# Varying a minibinder against an HxlR family regulator

The starting design is a 90-residue minibinder that sits with its second and third helices against a bacterial HxlR family transcriptional regulator.

Target sequence: MKREENKSDCPINFTVEIFGDTWSLLIIRDMIALGKKTFSEFLELEERIGPSVLTDRLAHLEAKGVITKKQSETDKRKFIYSITEKGLDLIPIVYEMALWGSKHSPNPVAPDAWFKAMKHDKEQVLRLYREAVASGSSFMNGPNSVVKKLNL

Starting design: SDFVERLRRAAEQPTNGQAAFLLAFAQYKYQRARRRYGPGDRAARRRALRRWLKNAGVGPGDEEEVDELADELVDLVDELAEAEEAEDDQ

This is the structural model for those sequences.
Amino acid sequence: MKREENKSDCPINFTVEIFGDTWSLLIIRDMIALGKKTFSEFLELEERIGPSVLTDRLAHLEAKGVITKKQSETDKRKFIYSITEKGLDLIPIVYEMALWGSKHSPNPVAPDAWFKAMKHDKEQVLRLYREAVASGSSFMNGPNSVVKKLNL
Amino acid sequence: SDFVERLRRAAEQPTNGQAAFLLAFAQYKYQRARRRYGPGDRAARRRALRRWLKNAGVGPGDEEEVDELADELVDLVDELAEAEEAEDDQ
């Protein structure tokens, strides 16, 4: 029998029980930053996730209400994954993780243009980010992408 | 290609548009590969840019078209890097 209760009632522990592995937030990153929606797109993660781990992590995120999946209308063997409203609330968290990682990483992980965009006006960036992802775009890609709307 | 031409135009007239942003990422990936594998290993820079094109969803899905685009892109970034080095030597 698998454990059904969290280790504690702490809200931080609630979050850790969902995202405390090394893959779940990277999948979310690629959804919100790059607009990935399909299993084959997630296999192209820069960190190179294995198919069975990816299957397990997507099922976990769906079970926790962070993403949904539905059968593709054009190819019934494929699923399209979408972020939920609960998942959209992760955008500010991933934003701050990226800034923290950039500050403490021994090597630069992104070009200066990316940092300038992220620090432009935090409230505006986060608003545009949520609007982009909610409409099926992302930070980088799509007609409503953040980079297009910031006109950087 | 139209994609590479848009990046070339962004290099000639600095703007804050999407093309300038994509060029900055391409140059970043190129330089990271150059530092990791050395300036003589063009194949490594090509592989890095090809992977970036596929991962970021900016290139076509056809493997042959992605390969051709990666070749064009590495040529463009090589040109820009060489031009920058020539100016520094003056």
């Amino acid at each position: 029998m698998k454990r059904e209760e969290n280790k504690s009632d702490c809200p931080i522990n609630f979050t850790v029980e969902i995202f405390g592995d090394t893959w779940s937030l990277l999948i979310i990153r690629d959804m919100i930053a790059l607009g990935k929606k399909t299993f084959s797109e997630f296999l192209e993660l820069e960190e190179r996730i294995g198919p069975s781990v990816l299957t397990d992590r997507l099922a976990h995120l769906e079970a926790k209400g962070v993403i949904t999946k539905k059968q593709s209308e054009t190819d019934k063997r494929k699923f399209i994954y979408s972020i939920t409203e609960k998942g959209l609330d992760l955008i500010p968290i991933v934003y701050e993780m990226a800034l923290w990682g950039s500050k403490h990483s021994p090597n630069p992980v992104a070009p200066d243009a990316w940092f300038k965009a992220m620090k432009h006006d935090k409230e505006q960036v986060l608003r545009l980010y949520r609007e982009a992802v909610a409409s099926g775009s992302s930070f980088m890609n799509g007609p409503n992408s953040v980079v297009k709307k910031l006109n950087l | 290609s139209d994609f590479v031409e848009r990046l070339r135009r962004a290099a000639e007239q600095p703007t804050n548009g999407q093309a300038a942003f994509l060029l900055a990422f391409a140059q970043y990936k190129y330089q990271r590969a150059r530092r990791r594998y050395g300036p003589g290993d063009r194949a490594a820079r090509r592989r890095a840019l090809r992977r970036w094109l596929k991962n970021a969803g900016v290139g076509p899905g056809d493997e042959e078209e992605v390969d051709e685009l990666a070749d064009e892109l590495v040529d463009l970034v090589d040109e820009l890097a060489e031009a920058e080095e020539a100016e520094d030597d003056q």

On binder helix 2, F21, A24, F25 and Y28 cover a largely nonpolar target surface that includes P111, W114 and M140. On binder helix 3, R51, K54 and N55 meet a charged patch made of target R48, E44 and K36.

All structures here are computer models, and the effects on binding are predicted from them, not measured. Each trial alters the parent sequence, meaning the best binder so far, and is compared with it. Substitutions carry forward only where stated.

## 1. What does Y to F at position 28 do?

Predicted binding is improved, and this variant becomes the parent sequence. Binder Y28 hydrogen bonds to the backbone of target P108 and V109. Phenylalanine gives up those bonds but lies along the whole target loop from P108 to P111, and binder F21, L22 and N55 gain contacts too. This nonpolar stretch seems to suit a plain ring better than one bearing a hydroxyl.

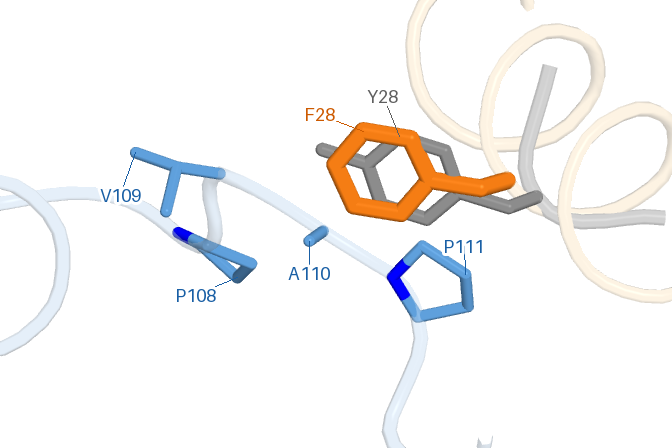
Y to F at position 28, with the old side chain gray, the new one orange and target P108, V109, A110 and P111 blue. In every panel, a dashed line is a polar contact in that particular model; the text counts only contacts that most of the models share.

## 2. What about F to Y at position 21 with F to W at position 28?

The variant is a poorer predicted binder. Both phenylalanines lie against nonpolar target residues, and both replacements add bulk and a polar group. Either might fit badly, but the variant has no reliable modelled placement, and their effects cannot be separated.

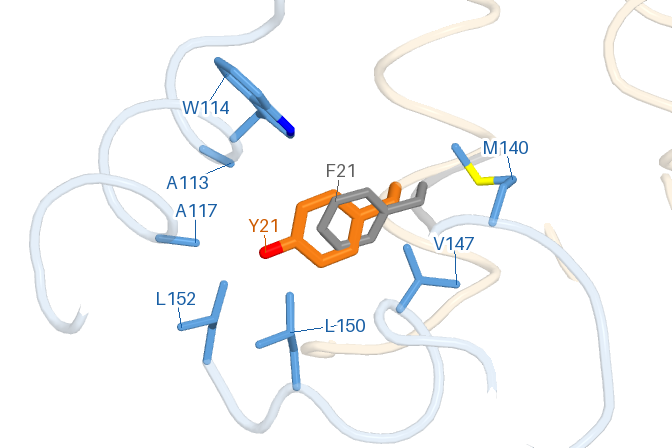
F to Y at position 21, near target A113, W114, A117, M140 and V147.

## 3. How does A to Y at position 24 fare?

Predicted binding is greatly reduced. The small binder A24 rests directly on target P111. The tyrosine's contacts are uncertain, but a large ring here probably holds helix 2 away from the target.

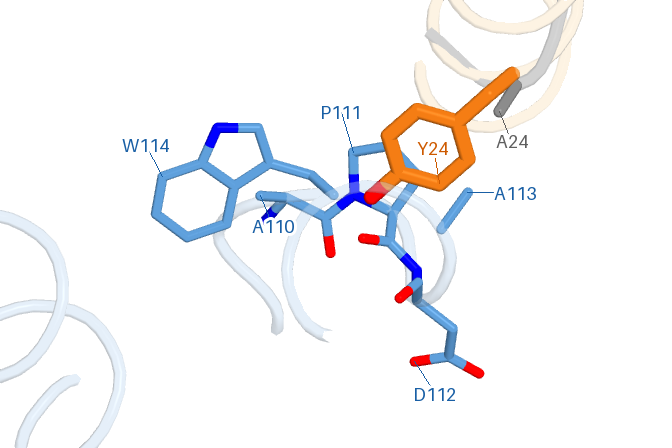
A to Y at position 24, overlaid on the parent's pose beside target A110 to W114.

## 4. What follows from N to E at position 55?

The result is a poorer predicted binder. Binder N55 hydrogen bonds to target K36 and touches target E46. Glutamate could in principle pair with the lysine, but nearby acidic residues may repel it. The models give no dependable arrangement to confirm this.

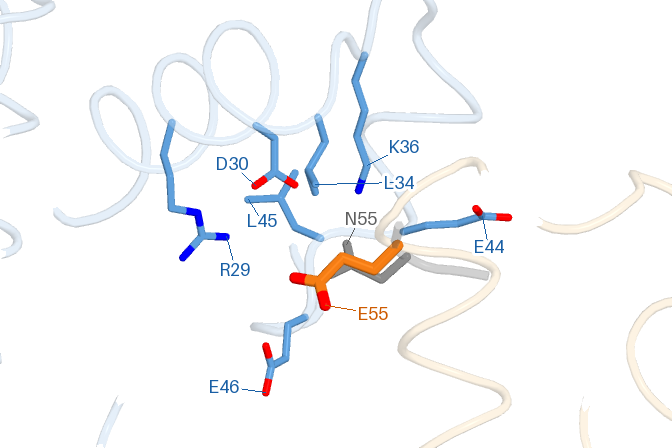
N to E at position 55, among target D30, K36, E44 and E46.

## 5. How do F to M at position 28 and K to R at position 54 fare together?

They reduce predicted binding. In the parent, binder F28 lines the target's P108 to P111 loop and binder K54 touches target E44. Losing the flat ring may matter, as may arginine's broader charged group, but neither is isolated and the variant's placement is unclear.

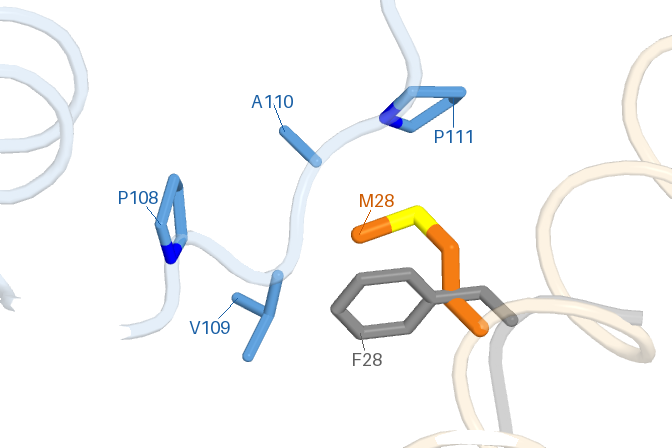
F to M at position 28, beside target P108 to P111.

## 6. What happens with F to S at position 21?

Predicted binding is reduced. Binder F21 occupies a hydrophobic patch formed by target A113, W114, A117, F139, M140 and V147. Small, polar serine would probably leave much of it uncovered, although the new contacts cannot be established.

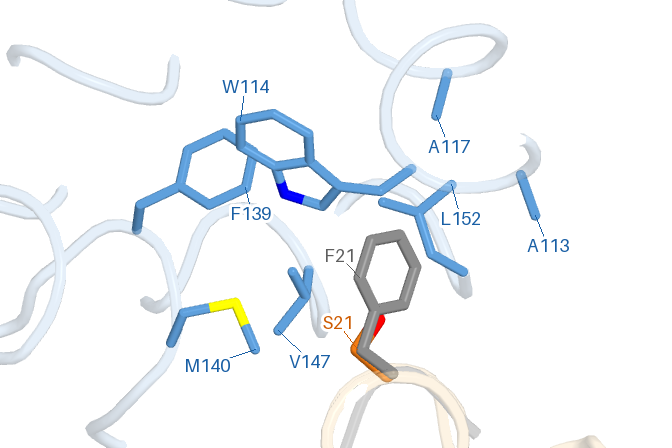
F to S at position 21, facing target A113, W114, F139, M140 and V147.

## 7. And F to E at position 21?

This is a far poorer predicted binder. No trustworthy arrangement emerges, but glutamate would bring a charge into the oily patch that phenylalanine covers. Stripping water from that charge is likely to be costly.

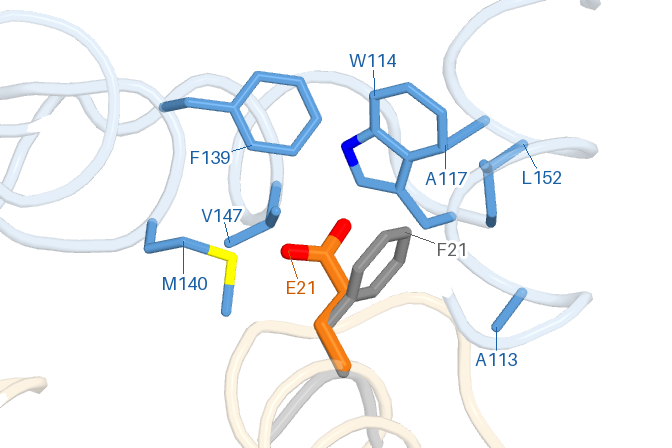
F to E at position 21, overlaid on the parent's pose near target W114, F139, M140 and V147.

## 8. What does A to F at position 81 change?

Predicted binding is essentially unchanged. This position lies on binder helix 4, where neither residue keeps in contact with the target, so the ring adds nothing to the interface. Binder N55 loses its contact with target E46 at no evident cost.

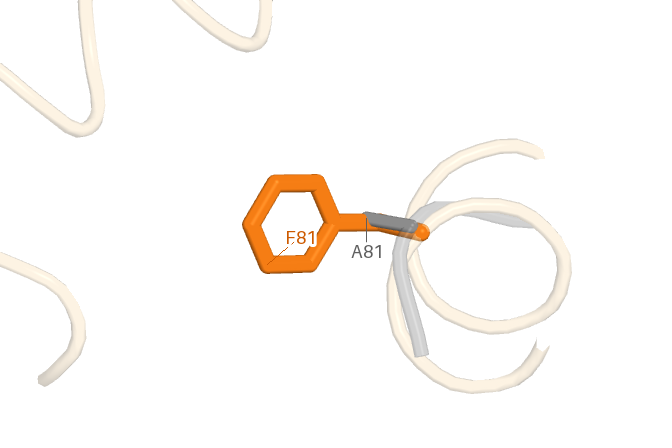
A to F at position 81, with no target residue near enough to draw.

## 9. How does R to K at position 51 compare?

Predicted binding stays about the same. Both residues touch target E46, hydrogen bond to its backbone and put a positive charge near the positive target R48. That shared chemistry seems to count for more than the lost packing against target R48 and, elsewhere, of binder F21 and N55.

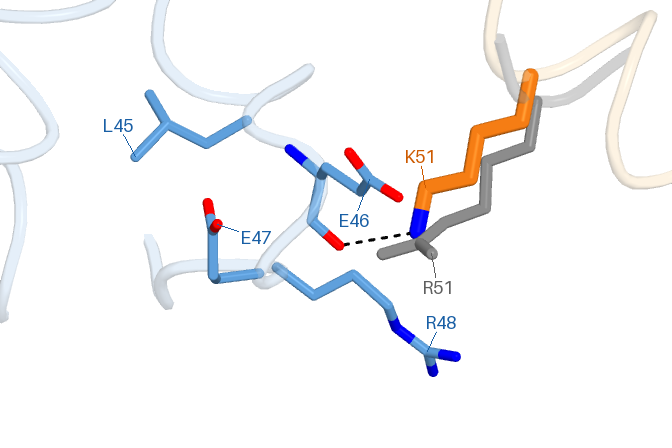
R to K at position 51, beside target L45 to R48.

## 10. What comes of G to N at position 57?

The variant is a far better predicted binder and becomes the parent sequence. Glycine, in the binder loop after helix 3, makes no lasting target contact. Asparagine hydrogen bonds to the backbone of target L34 and rests against target K36 and E41. Its neutral amide appears to add an anchor that suits both charged neighbours.

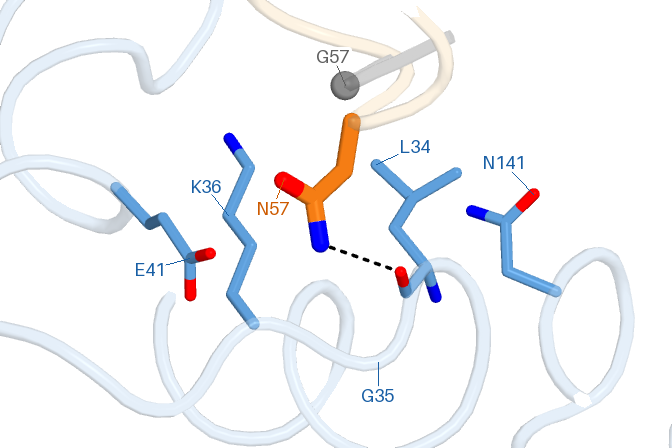
G to N at position 57, with target L34, G35, K36, E41 and N141.

## 11. What about R to Y at position 51 with N to Q at position 55?

Predicted binding is sharply reduced. Binder Y51 removes the like-charge pairing with target R48 and bonds to the backbone of target E44 as well as E46. Binder Q55 bonds to target K36 and E44, but lacks asparagine's backbone hydrogen bond to K36 and its contact with E46.

Elsewhere, binder F21 trades target A117 for W114, while binder L22 and N57 lose touch with target M140 and E41, respectively. The new bonds may come at the expense of the wider fit, though this trial cannot single out either substitution.

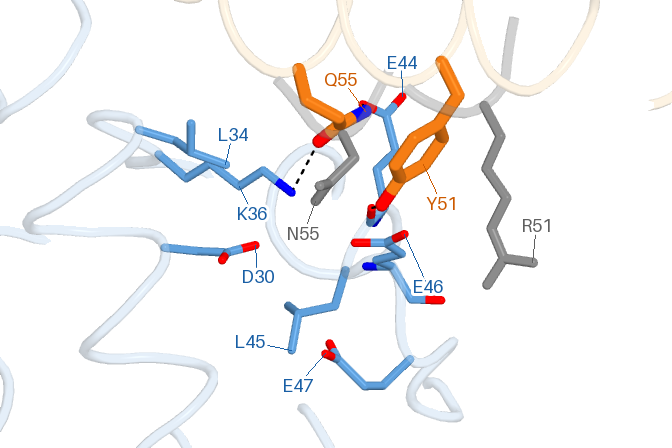
R to Y at position 51 and N to Q at position 55, near target K36, E44 and E46.

## 12. What do F to M at position 21 and F to W at position 25 do together?

They improve predicted binding, and both join the parent sequence. Binder M21 keeps contact with target A113, M140 and V147, and exchanges A117 and L150 for W114 and F139. Binder W25 stays on target P111 and W114, gaining A110 and leaving M140. Flexible methionine may accommodate the larger ring one helical turn away, but the gain can only be assigned to the pair.

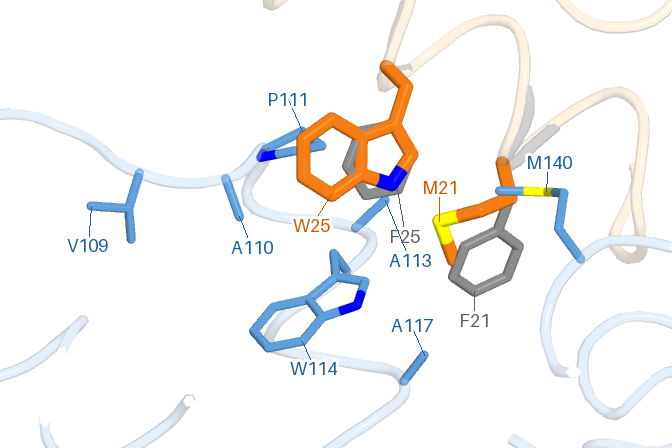
F to M at position 21 and F to W at position 25, against target A110, P111, A113, W114 and M140.

## 13. How does F to L at position 28 fare?

It gives a much poorer predicted binder. Leucine still reaches target V109 and A110 but loses the flanking P108 and P111, and binder R51 loses its bond to the backbone of target L45. Aromatic rings often stack well on prolines, which may be why hydrophobicity alone falls short here.

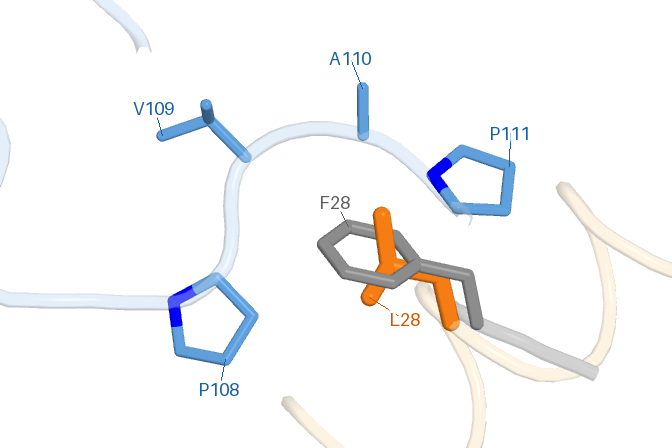
F to L at position 28, alongside target P108 to P111.

## 14. What happens with N to R at position 57?

Predicted binding is reduced. Arginine keeps none of asparagine's contacts with target L34, K36, E41 and N141. Binder V58 now touches target L34 and K36, but binder Q18 and N55 lose hydrogen bonds. The long, positive side chain probably fits poorly beside the target's lysine.

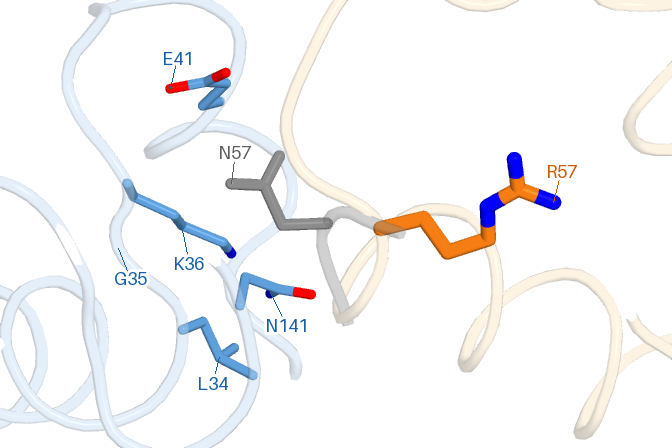
N to R at position 57, near target L34, K36, E41 and N141.

## 15. What is the effect of N to E at position 16?

Predicted binding is greatly reduced. Binder N16, in the loop before helix 2, only grazes target L150, and glutamate makes no consistent contact. Binder T15 gains a contact with target K148, while binder L22 loses target M140. These small shifts do not explain so large an effect.

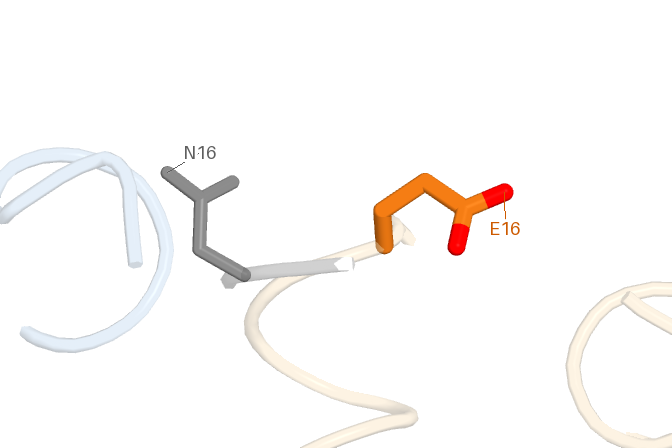
N to E at position 16, with the parent overlaid on the new pose and no target residue close enough to show.

## 16. What does R to Y at position 51 do alone?

It leaves predicted binding roughly unchanged. Tyrosine keeps the bond to the backbone of target L45, adds one to that of E46 and touches target R48 without charge repulsion. Perhaps offsetting this, binder N55 loses a bond to target K36 and binder N57 leaves target E41. The result points to glutamine, or the combination, as the problem in trial 11, although the parent sequence has since changed.

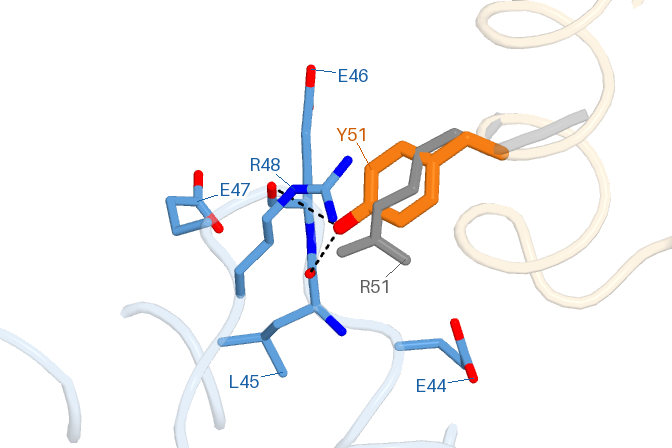
R to Y at position 51, beside target E44 to R48.

## 17. How does Q to K at position 18 compare?

The variant is a far poorer predicted binder. On helix 2, lysine still touches target M140 and V147 and bonds to N141, but it loses glutamine's hydrogen bond to the M140 backbone. Binder N57 also lets go of target L34, K36 and E41, suggesting that the glutamine helps seat both the helix and that loop.

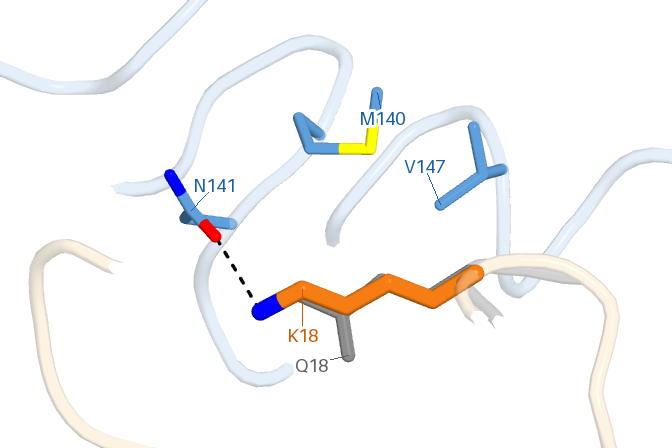
Q to K at position 18, with target M140, N141 and V147.

## Which design comes out best?

The variant from trial 12 does, and it is a far better predicted binder than the start, with a confidently modelled interface. It carries F to M at position 21, F to W at position 25, Y to F at position 28 and G to N at position 57.

Final design: SDFVERLRRAAEQPTNGQAAMLLAWAQFKYQRARRRYGPGDRAARRRALRRWLKNANVGPGDEEEVDELADELVDLVDELAEAEEAEDDQ

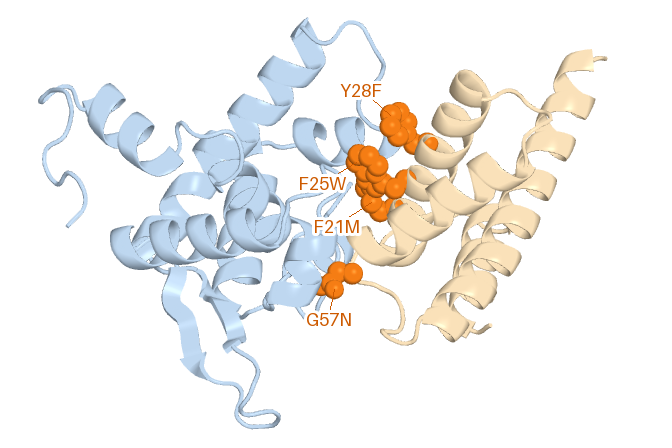
The final complex, with the target pale blue, the binder pale orange and side chains that differ from the start as orange spheres.

## What does this target want from a binder?

The predictions favor a nonpolar face on binder helix 2: phenylalanine at 28 along the target's P108 to P111 loop, a small residue at 24, and methionine at 21 paired with tryptophan at 25 around target W114. They also favor neutral amides as polar anchors, with binder Q18 bonding to target M140 and N141, binder N55 to target K36, and binder N57 to the backbone of target L34.

Binder position 51 tolerates lysine or tyrosine, and a ring at 81 makes little difference. The models disfavor a bulky ring at 24, serine or glutamate at 21, leucine at 28, glutamate at 16 or 55, lysine at 18 and arginine at 57.